# Nanobody substitutions against an archaeal DUF424 protein

The binder covers a patch of β-strands and an adjoining short helix on an archaeal DUF424 domain-containing protein, a surface that mixes aromatic and aliphatic side chains with polar ones. All structures and binding effects described here come from computational prediction, not laboratory testing.

Target: MLVRIHEVEQQGFKEIVVALCDTELIGKTLSDDFFVNPRFYQGEHLRNKRALDVIRGASMVNAIGNKSVSFLIKHGFVKENETVRIDGVMHAQIFVVEERRT

Starting nanobody: QVQLQESGGGLVQAGDSLRLSCTTSGSSFDAFSMGWFRQAPGEEREFGASINVDGVKNYADSVKGRFTISRDNAKNTVYLQMNSLKAEDTAVYYCAASLLWNLISPGDVDYWGQGTQVTVSS

Modelled complex:
């Protein structure tokens, strides 16, 4: 599972967008319209504890791949019935609500 | 700050085609959904088309089949190819950027361009 961090400065604070991707999917087109763009998804392999810390600190998480989405389900970030399939591959898009951290 | 610069607007005849371009400054383009909204005189700004980070596209029903959105992340640029233009397509067209992956409403927009006029005469 690759983890990519995107930091976007917005109105005096940073928005953190985390991309999760199964390694084998990088650069593939799953349908005519769904491109697993390395510019967005190409990141690093992280140990599970570090990956969880990164995800918990994110404003938004975008995951493509059965391993990546299963990791989110296992750790309670998304339910299986809240995910979609793109060409048989699981995809999830999550908001991490700041108020859960107060 | 993210800045958006539109180009390619103008005056055309009904049935013509026109291609709009929007270039984004900064290194964060790859994380944005990009879109085009339009505003006719006396109307509110309305959704036209969007393309997210995965290349998934959305279109308003009024333009579906005639307009094509695309992006070139290497050039930090989003395009709107407008075919079979009609008089009702006359509007100011705004480039939009959002961190939301489903950009379909003006309320979803984080950054706006200044707009480019498209006028379709019969």
């Amino acid at each position: 599972m690759l983890v990519r961090i995107h930091e976007v400065e917005q109105q005096g604070f940073k928005e953190i967008v985390v991309a999760l991707c199964d390694t084998e999917l990088i650069g593939k087109t799953l349908s005519d319209d769904f491109f697993v763009n390395p510019r967005f998804y190409q990141g690093e392999h992280l140990r599970n504890k570090r990956a969880l810390d990164v995800i918990r600190g994110a404003s938004m998480v975008n995951a493509i791949g059965n391993k990546s989405v299963s990791f989110l389900i296992k750790h309670g970030f998304v339910k299986e019935n809240e995910t979609v399939r793109i060409d048989g591959v699981m995809h999830a898009q999550i908001f991490v609500v700041e108020e859960r951290r107060t | 700050q993210v800045q958006l610069q539109e180009s390619g607007g103008g005056l055309v005849q009904a049935g013509d085609s026109l291609r709009l371009s929007c270039t984004t400054s900064g290194s964060s383009f790859d994380a944005f959904s990009m879109g085009w909204f339009r505003q006719a005189p006396g109307e509110e700004r309305e959704f036209g088309a969007s393309i997210n980070v995965d290349g998934v596209k959305n279109y308003a029903d009024s333009v579906k089949g005639r307009f094509t959105i695309s992006r070139d992340n290497a050039k930090n640029t989003v395009y709107l190819q407008m075919n079979s233009l009609k008089a009702e397509d006359t509007a100011v067209y705004y480039c939009a950027a959002s961190l939301l992956w489903n950009l379909i409403s003006p309320g979803d927009v984080d950054y706006w361009g200044q707009g480019t006029q498209v006028t379709v005469s019969s």

Numbering runs sequentially along each chain and follows no antibody scheme. The nanobody's CDR1 lies against target H6, V8 and R39. CDR2 meets target F34, F35, F40 and Y41, while CDR3 reaches from target E9 and Q10 across to M60 and F95. Each trial modifies the incumbent, the best design so far, and is compared with it. Substitutions are always in the binder.

## Trial 1: D54S and W101Y

D54 in CDR2 packs against target F34 and Y41 and hydrogen-bonds to Y41 and F35. W101 in CDR3 rests on target M60, Q93, I94 and F95. With both replaced, predicted binding drops sharply.

S54 keeps only the backbone bond to F35, and Y101 settles against target N62 and Q93. Both smaller side chains give up hydrophobic contact, so either could be responsible.

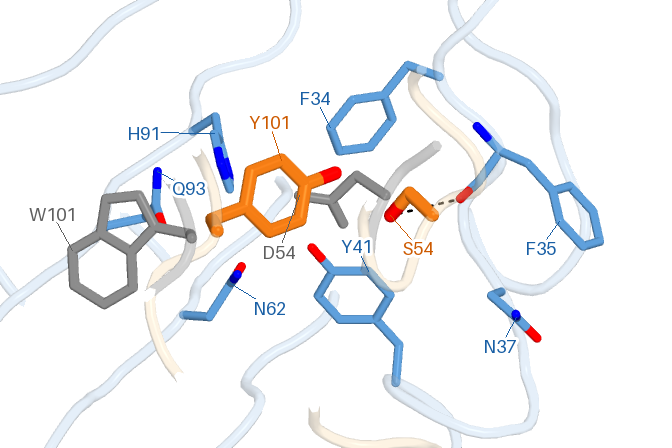
D54S and W101Y near target F34, Y41 and Q93, with old side chains gray, new ones orange and target residues blue. Throughout, dashed lines are the polar contacts of just the one model drawn; the discussion ignores those that don't recur across predictions.

## Trial 2: V53W and D54R

These substitutions enlarge V53, which touches target F40, and D54, which sits against target F34 and Y41. The predicted consequence for complex formation is a large loss.

No reliable pose emerges. Crowding beside the aromatic rings is plausible, as is harm from the charge reversal.

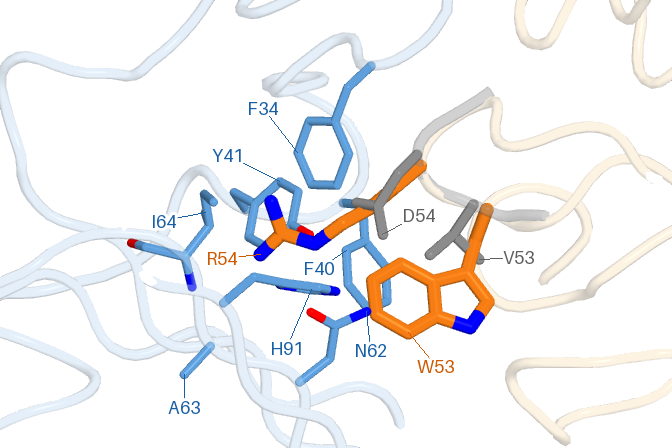
V53W and D54R overlaid on the incumbent's pose, near target F34, F40 and Y41.

## Trial 3: D30Y

D30 in CDR1 lies against target R39. With tyrosine there, the modelled binder holds the target much less firmly.

Its position on the target becomes uncertain. The likely cost is removing a negative charge beside the arginine.

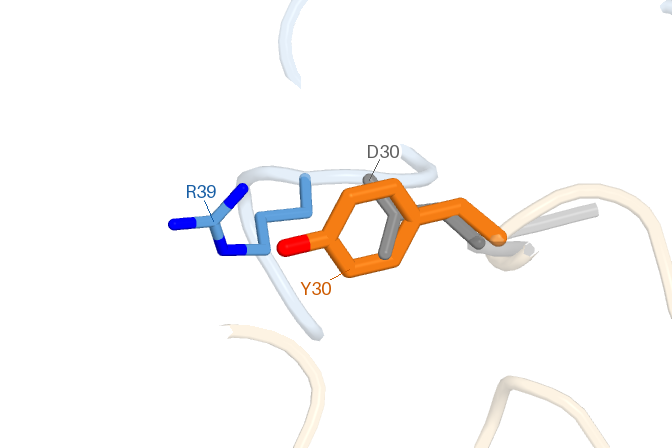
D30Y overlaid on the incumbent's pose, beside target R39.

## Trial 4: V53T and W101Y

V53 contacts target F40, and W101 covers the strand surface around target M60 and F95. Going by the prediction, this pair probably impairs binding severely.

The complex has no dependable arrangement. Both substitutions reduce hydrophobic character, but this trial cannot separate their effects.

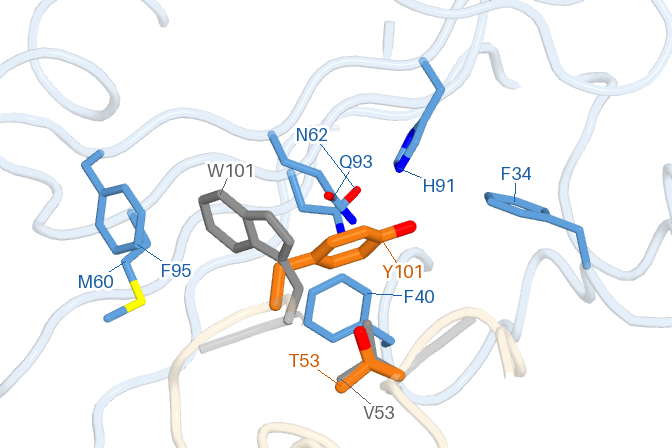
V53T and W101Y overlaid on the incumbent's pose, near target F40, M60 and F95.

## Trial 5: V56L

V56 in CDR2 only grazes target D33 and F34. The model suggests that leucine leaves affinity lower than before.

L56 does pack against F34, so the contacts do not explain the decline. The incumbent stays.

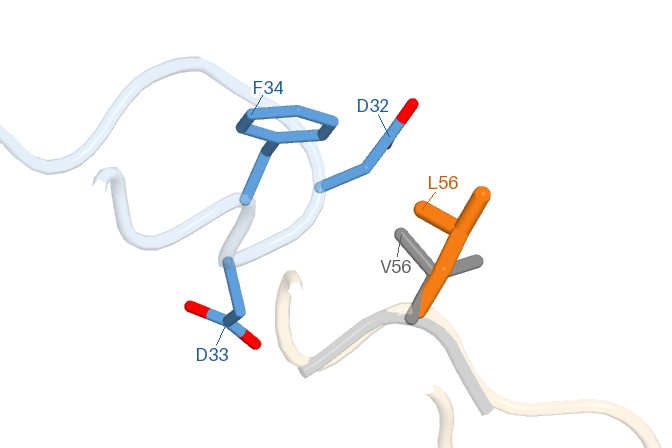
V56L beside target D32, D33 and F34.

## Trial 6: F32W

F32 in CDR1 rests on target V8. If it becomes tryptophan, binding is expected to fall steeply.

W32 still meets V8, and binder Y111 gains contacts with target Q10 and Q11, but binder W101 loses target M60. The larger ring may disturb how CDR3 sits.

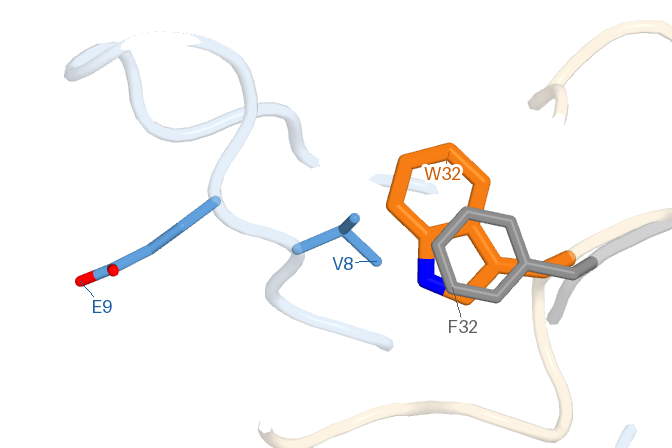
F32W beside target V8 and E9.

## Trial 7: D30G and Y111W

D30 neighbors target R39, while Y111 in CDR3 hydrogen-bonds to the backbone of target E9. The computed effect on complex formation is a heavy loss.

No pose can be trusted. Glycine removes the charge and tryptophan removes the hydroxyl, and either change might matter.

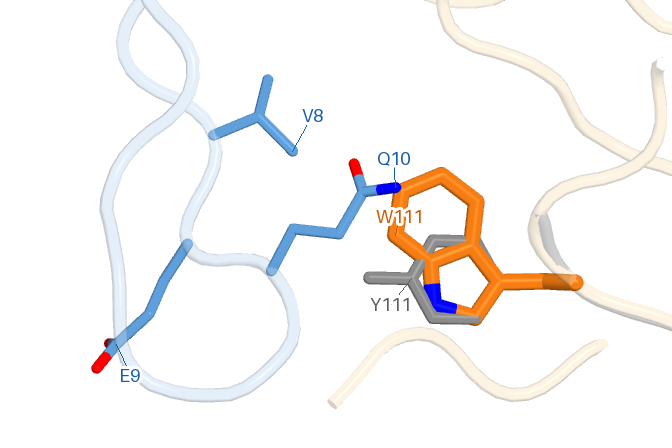
Y111W overlaid on the incumbent's pose, near target V8, E9 and Q10.

## Trial 8: V53T

This time V53, the partner of target F40, changes alone. With threonine, the binder is predicted to grip far more weakly.

T53 hydrogen-bonds to target Q93 and the pose shifts, pulling binder D30, A31 and D54 off target R39, H6 and F34, respectively. Threonine and valine are similar in size, so the position seems to need a nonpolar group.

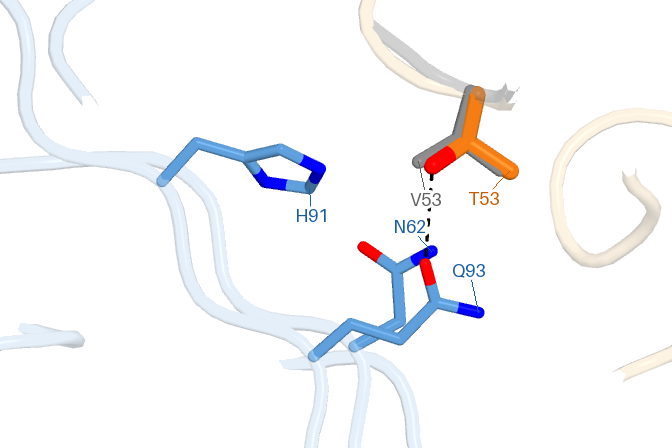
V53T near target N62, H91 and Q93, with the old binder overlaid on the new pose.

## Trial 9: Y111L

The substitution replaces Y111, bonded to the backbone of target E9, with leucine. According to the model, it probably weakens binding greatly.

The placement is unreliable. Leucine cannot make a side-chain hydrogen bond, which may suit this polar edge poorly.

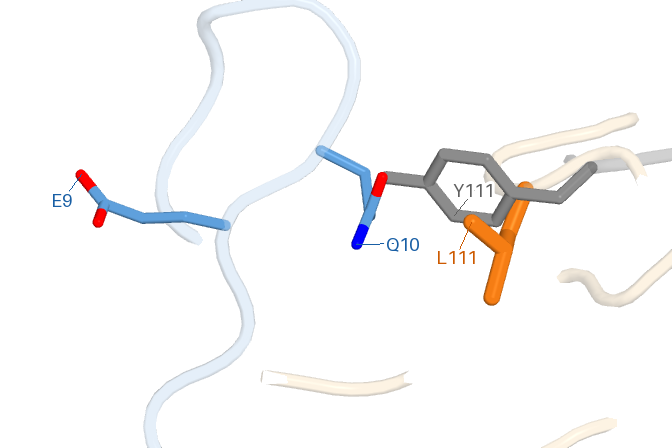
Y111L near target E9 and Q10.

## Trial 10: W101Q

W101 spans target M60, Q93, I94 and F95. The model suggests that glutamine leaves affinity far lower.

No convincing complex forms. A flexible amide presumably cannot replace the broad indole surface on these strands.

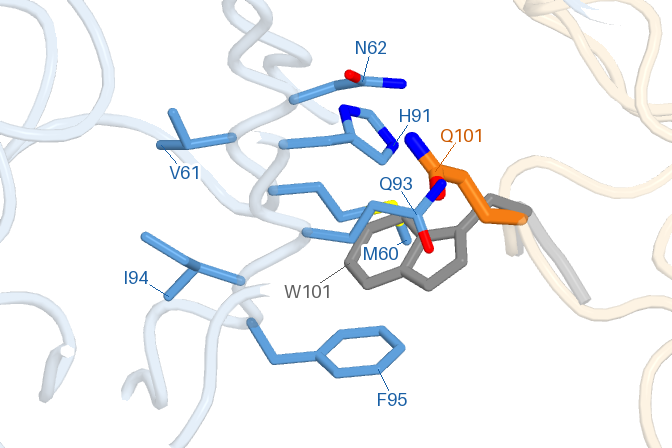
W101Q overlaid on the incumbent's pose, near target M60, Q93, I94 and F95.

## Trial 11: D54N and Y111E

D54 engages target F34, F35 and Y41, and Y111 bonds to target E9. If both substitutions are applied, predicted binding goes up, and this design becomes the incumbent.

N54 preserves the aspartate's contacts and adds a hydrogen bond to the F35 backbone, plausibly because an amide can donate as well as accept. E111 only brushes target Q10 and Q11, so the tyrosine's bond is dispensable here, and binder F32 now reaches Q10. Neither substitution is tested alone, so the credit belongs to the pair.

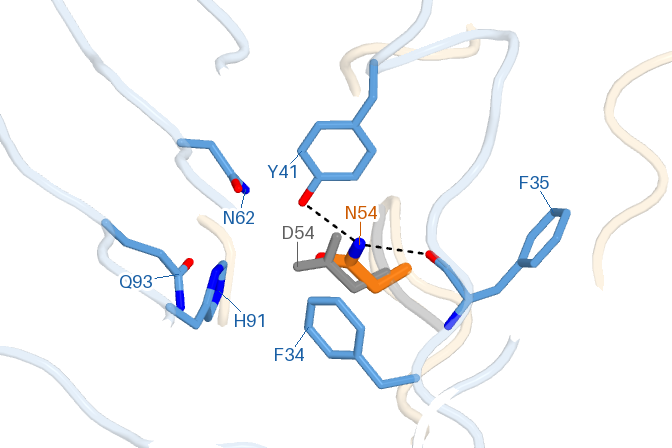
D54N near target F34, F35 and Y41.

## Trial 12: N52H

N52 in CDR2 has no persistent contact with the target. The predicted consequence of histidine is a major loss of binding.

H52 hydrogen-bonds to target Q93, but binder N54 loses its side-chain bonds to target F35 and Y41. The new contact apparently comes at the expense of a better one.

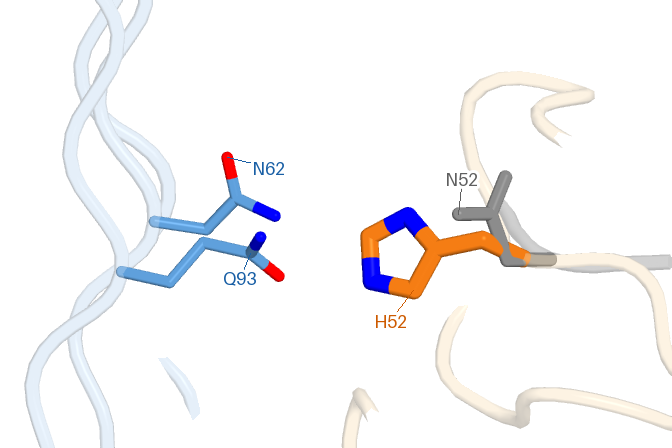
N52H near target N62 and Q93.

## Trial 13: V109D

V109 in CDR3 also lacks a lasting target contact. With aspartate, the modelled binder holds on about as firmly.

D109 bonds through its backbone to target Q10, and binder Q1 bonds to target E9. These peripheral additions seem to count for little, and V109 stays.

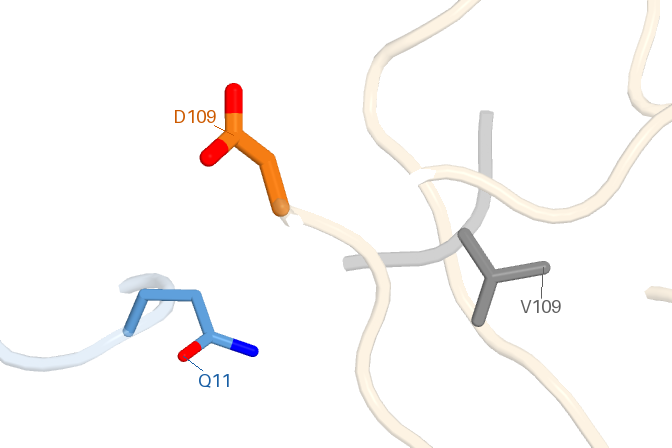
V109D near target Q11, with the old binder overlaid on the new pose.

## Trial 14: F32T

F32 now touches target V8 and Q10. In the prediction, threonine probably makes no real difference to binding.

T32 barely reaches either residue, while the backbone of binder V53 gains a bond to target N37. The ring appears dispensable, but with no gain the incumbent keeps it.

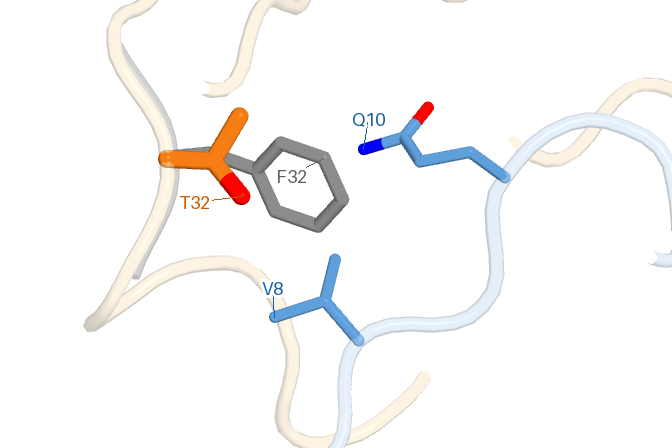
F32T near target V8 and Q10.

## Trial 15: D30K

In the incumbent, D30 forms a salt bridge with target R39. The model suggests that lysine leaves affinity much reduced.

The pose becomes indeterminate. Like charges would now face each other, and every replacement tried here is consistent with a need for the acid.

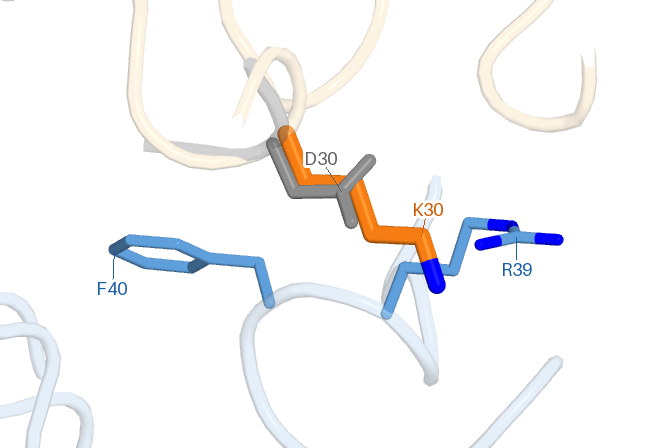
D30K overlaid on the incumbent's pose, near target R39 and F40.

## Trial 16: A31W and V109D

A31 in CDR1 sits against target H6 and F40, while V109 has no regular partner. If both change, binding is expected to go down sharply.

No credible pose remains. V109D alone is neutral, which points to tryptophan being too large for the space at position 31.

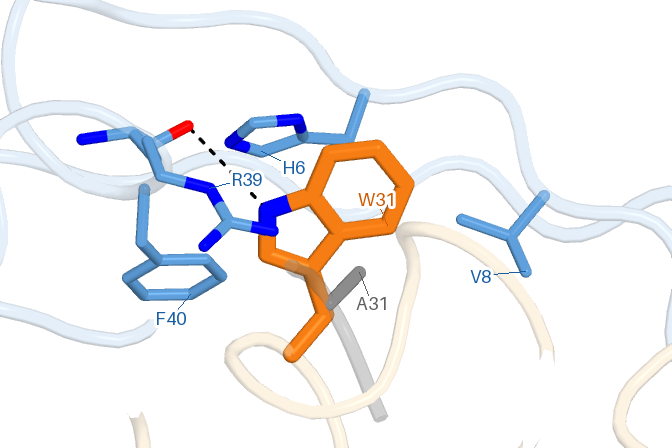
A31W among target H6, V8, R39 and F40.

## Trial 17: A31V

Valine replaces the same alanine beside target H6 and F40. The computed result for complex formation is a gain, and A31V joins the incumbent.

V31 keeps both contacts and adds target V8, which binder S28 and L99 relinquish. A small branched side chain seems to fill this space without crowding it.

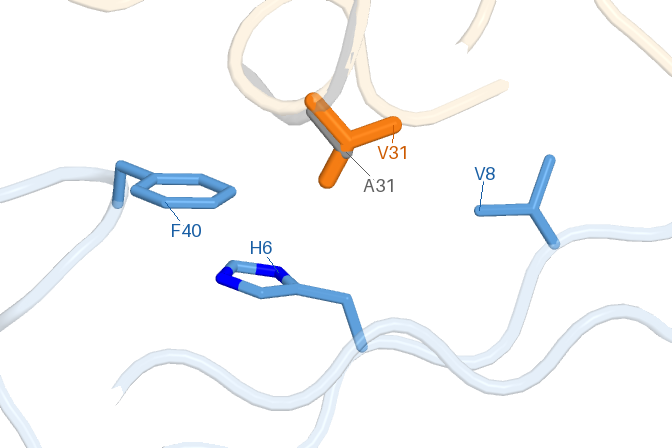
A31V among target H6, V8 and F40.

## Trial 18: S27T and V31S

In CDR1, S27 skims target V8, and V31 nestles among target H6, V8 and F40. With these substitutions, the binder's predicted hold is much weaker.

T27 makes no consistent contact, and S31 scarcely touches the valine's partners. Lost hydrophobic packing is a likely cause, although S27T may contribute.

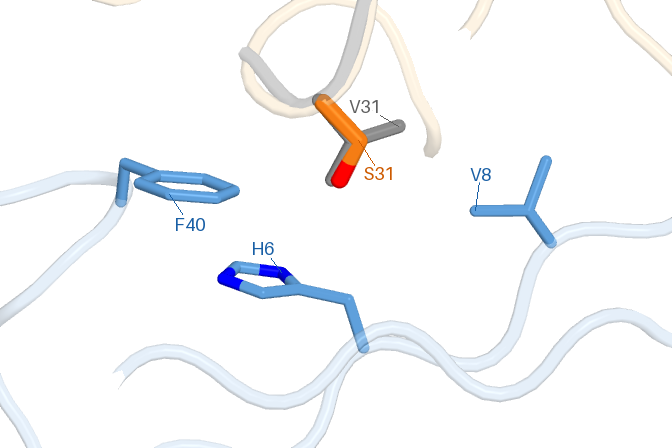
V31S among target H6, V8 and F40.

## Trial 19: G55N

G55 in CDR2 lies just within reach of target D33. By the model's estimate, asparagine probably improves binding, and it is carried forward.

N55 hydrogen-bonds to the D33 backbone, and binder V53 bonds to target N37, although binder D110 lets go of target Q10. The amide may extend the anchoring that N54 provides along this strand.

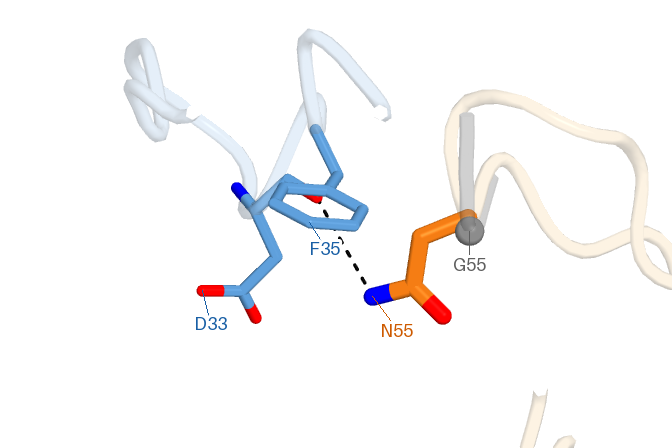
G55N near target D33 and F35.

## The resulting design

The best design carries A31V, D54N, G55N and Y111E. Its interface is modelled with confidence, and its predicted binding is far better than that of the starting nanobody.

Final sequence: QVQLQESGGGLVQAGDSLRLSCTTSGSSFDVFSMGWFRQAPGEEREFGASINVNNVKNYADSVKGRFTISRDNAKNTVYLQMNSLKAEDTAVYYCAASLLWNLISPGDVDEWGQGTQVTVSS

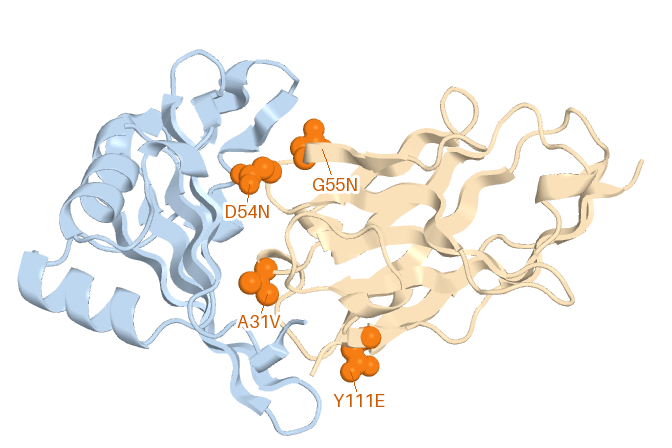
The final complex, with the target pale blue, the binder pale orange and side chains that differ from the start as orange spheres.

## What the target wants

The predictions favor close-fitting hydrophobic contacts supported by well-placed polar groups. In CDR1, that means an acid at position 30 facing target R39, and valine at 31 against target H6, V8 and F40. In CDR2, they favor valine at 53 against target F40, followed by asparagines at 54 and 55 that bond to the backbone of target F35 and D33.

In CDR3, they favor keeping W101 on the strands around target M60 and Q93. Binder L99 and L100 also pack on this sheet but remain untested. Glutamate at 111, beside target Q11, is supported only in combination with N54.

The modelled results argue against tryptophan at 31 or 32, histidine at 52, threonine at 53, leucine at 56 or 111, and giving up D30 or W101. They also caution against pursuing new contacts for their own sake, since an added hydrogen bond can come with the loss of those that seat the loops.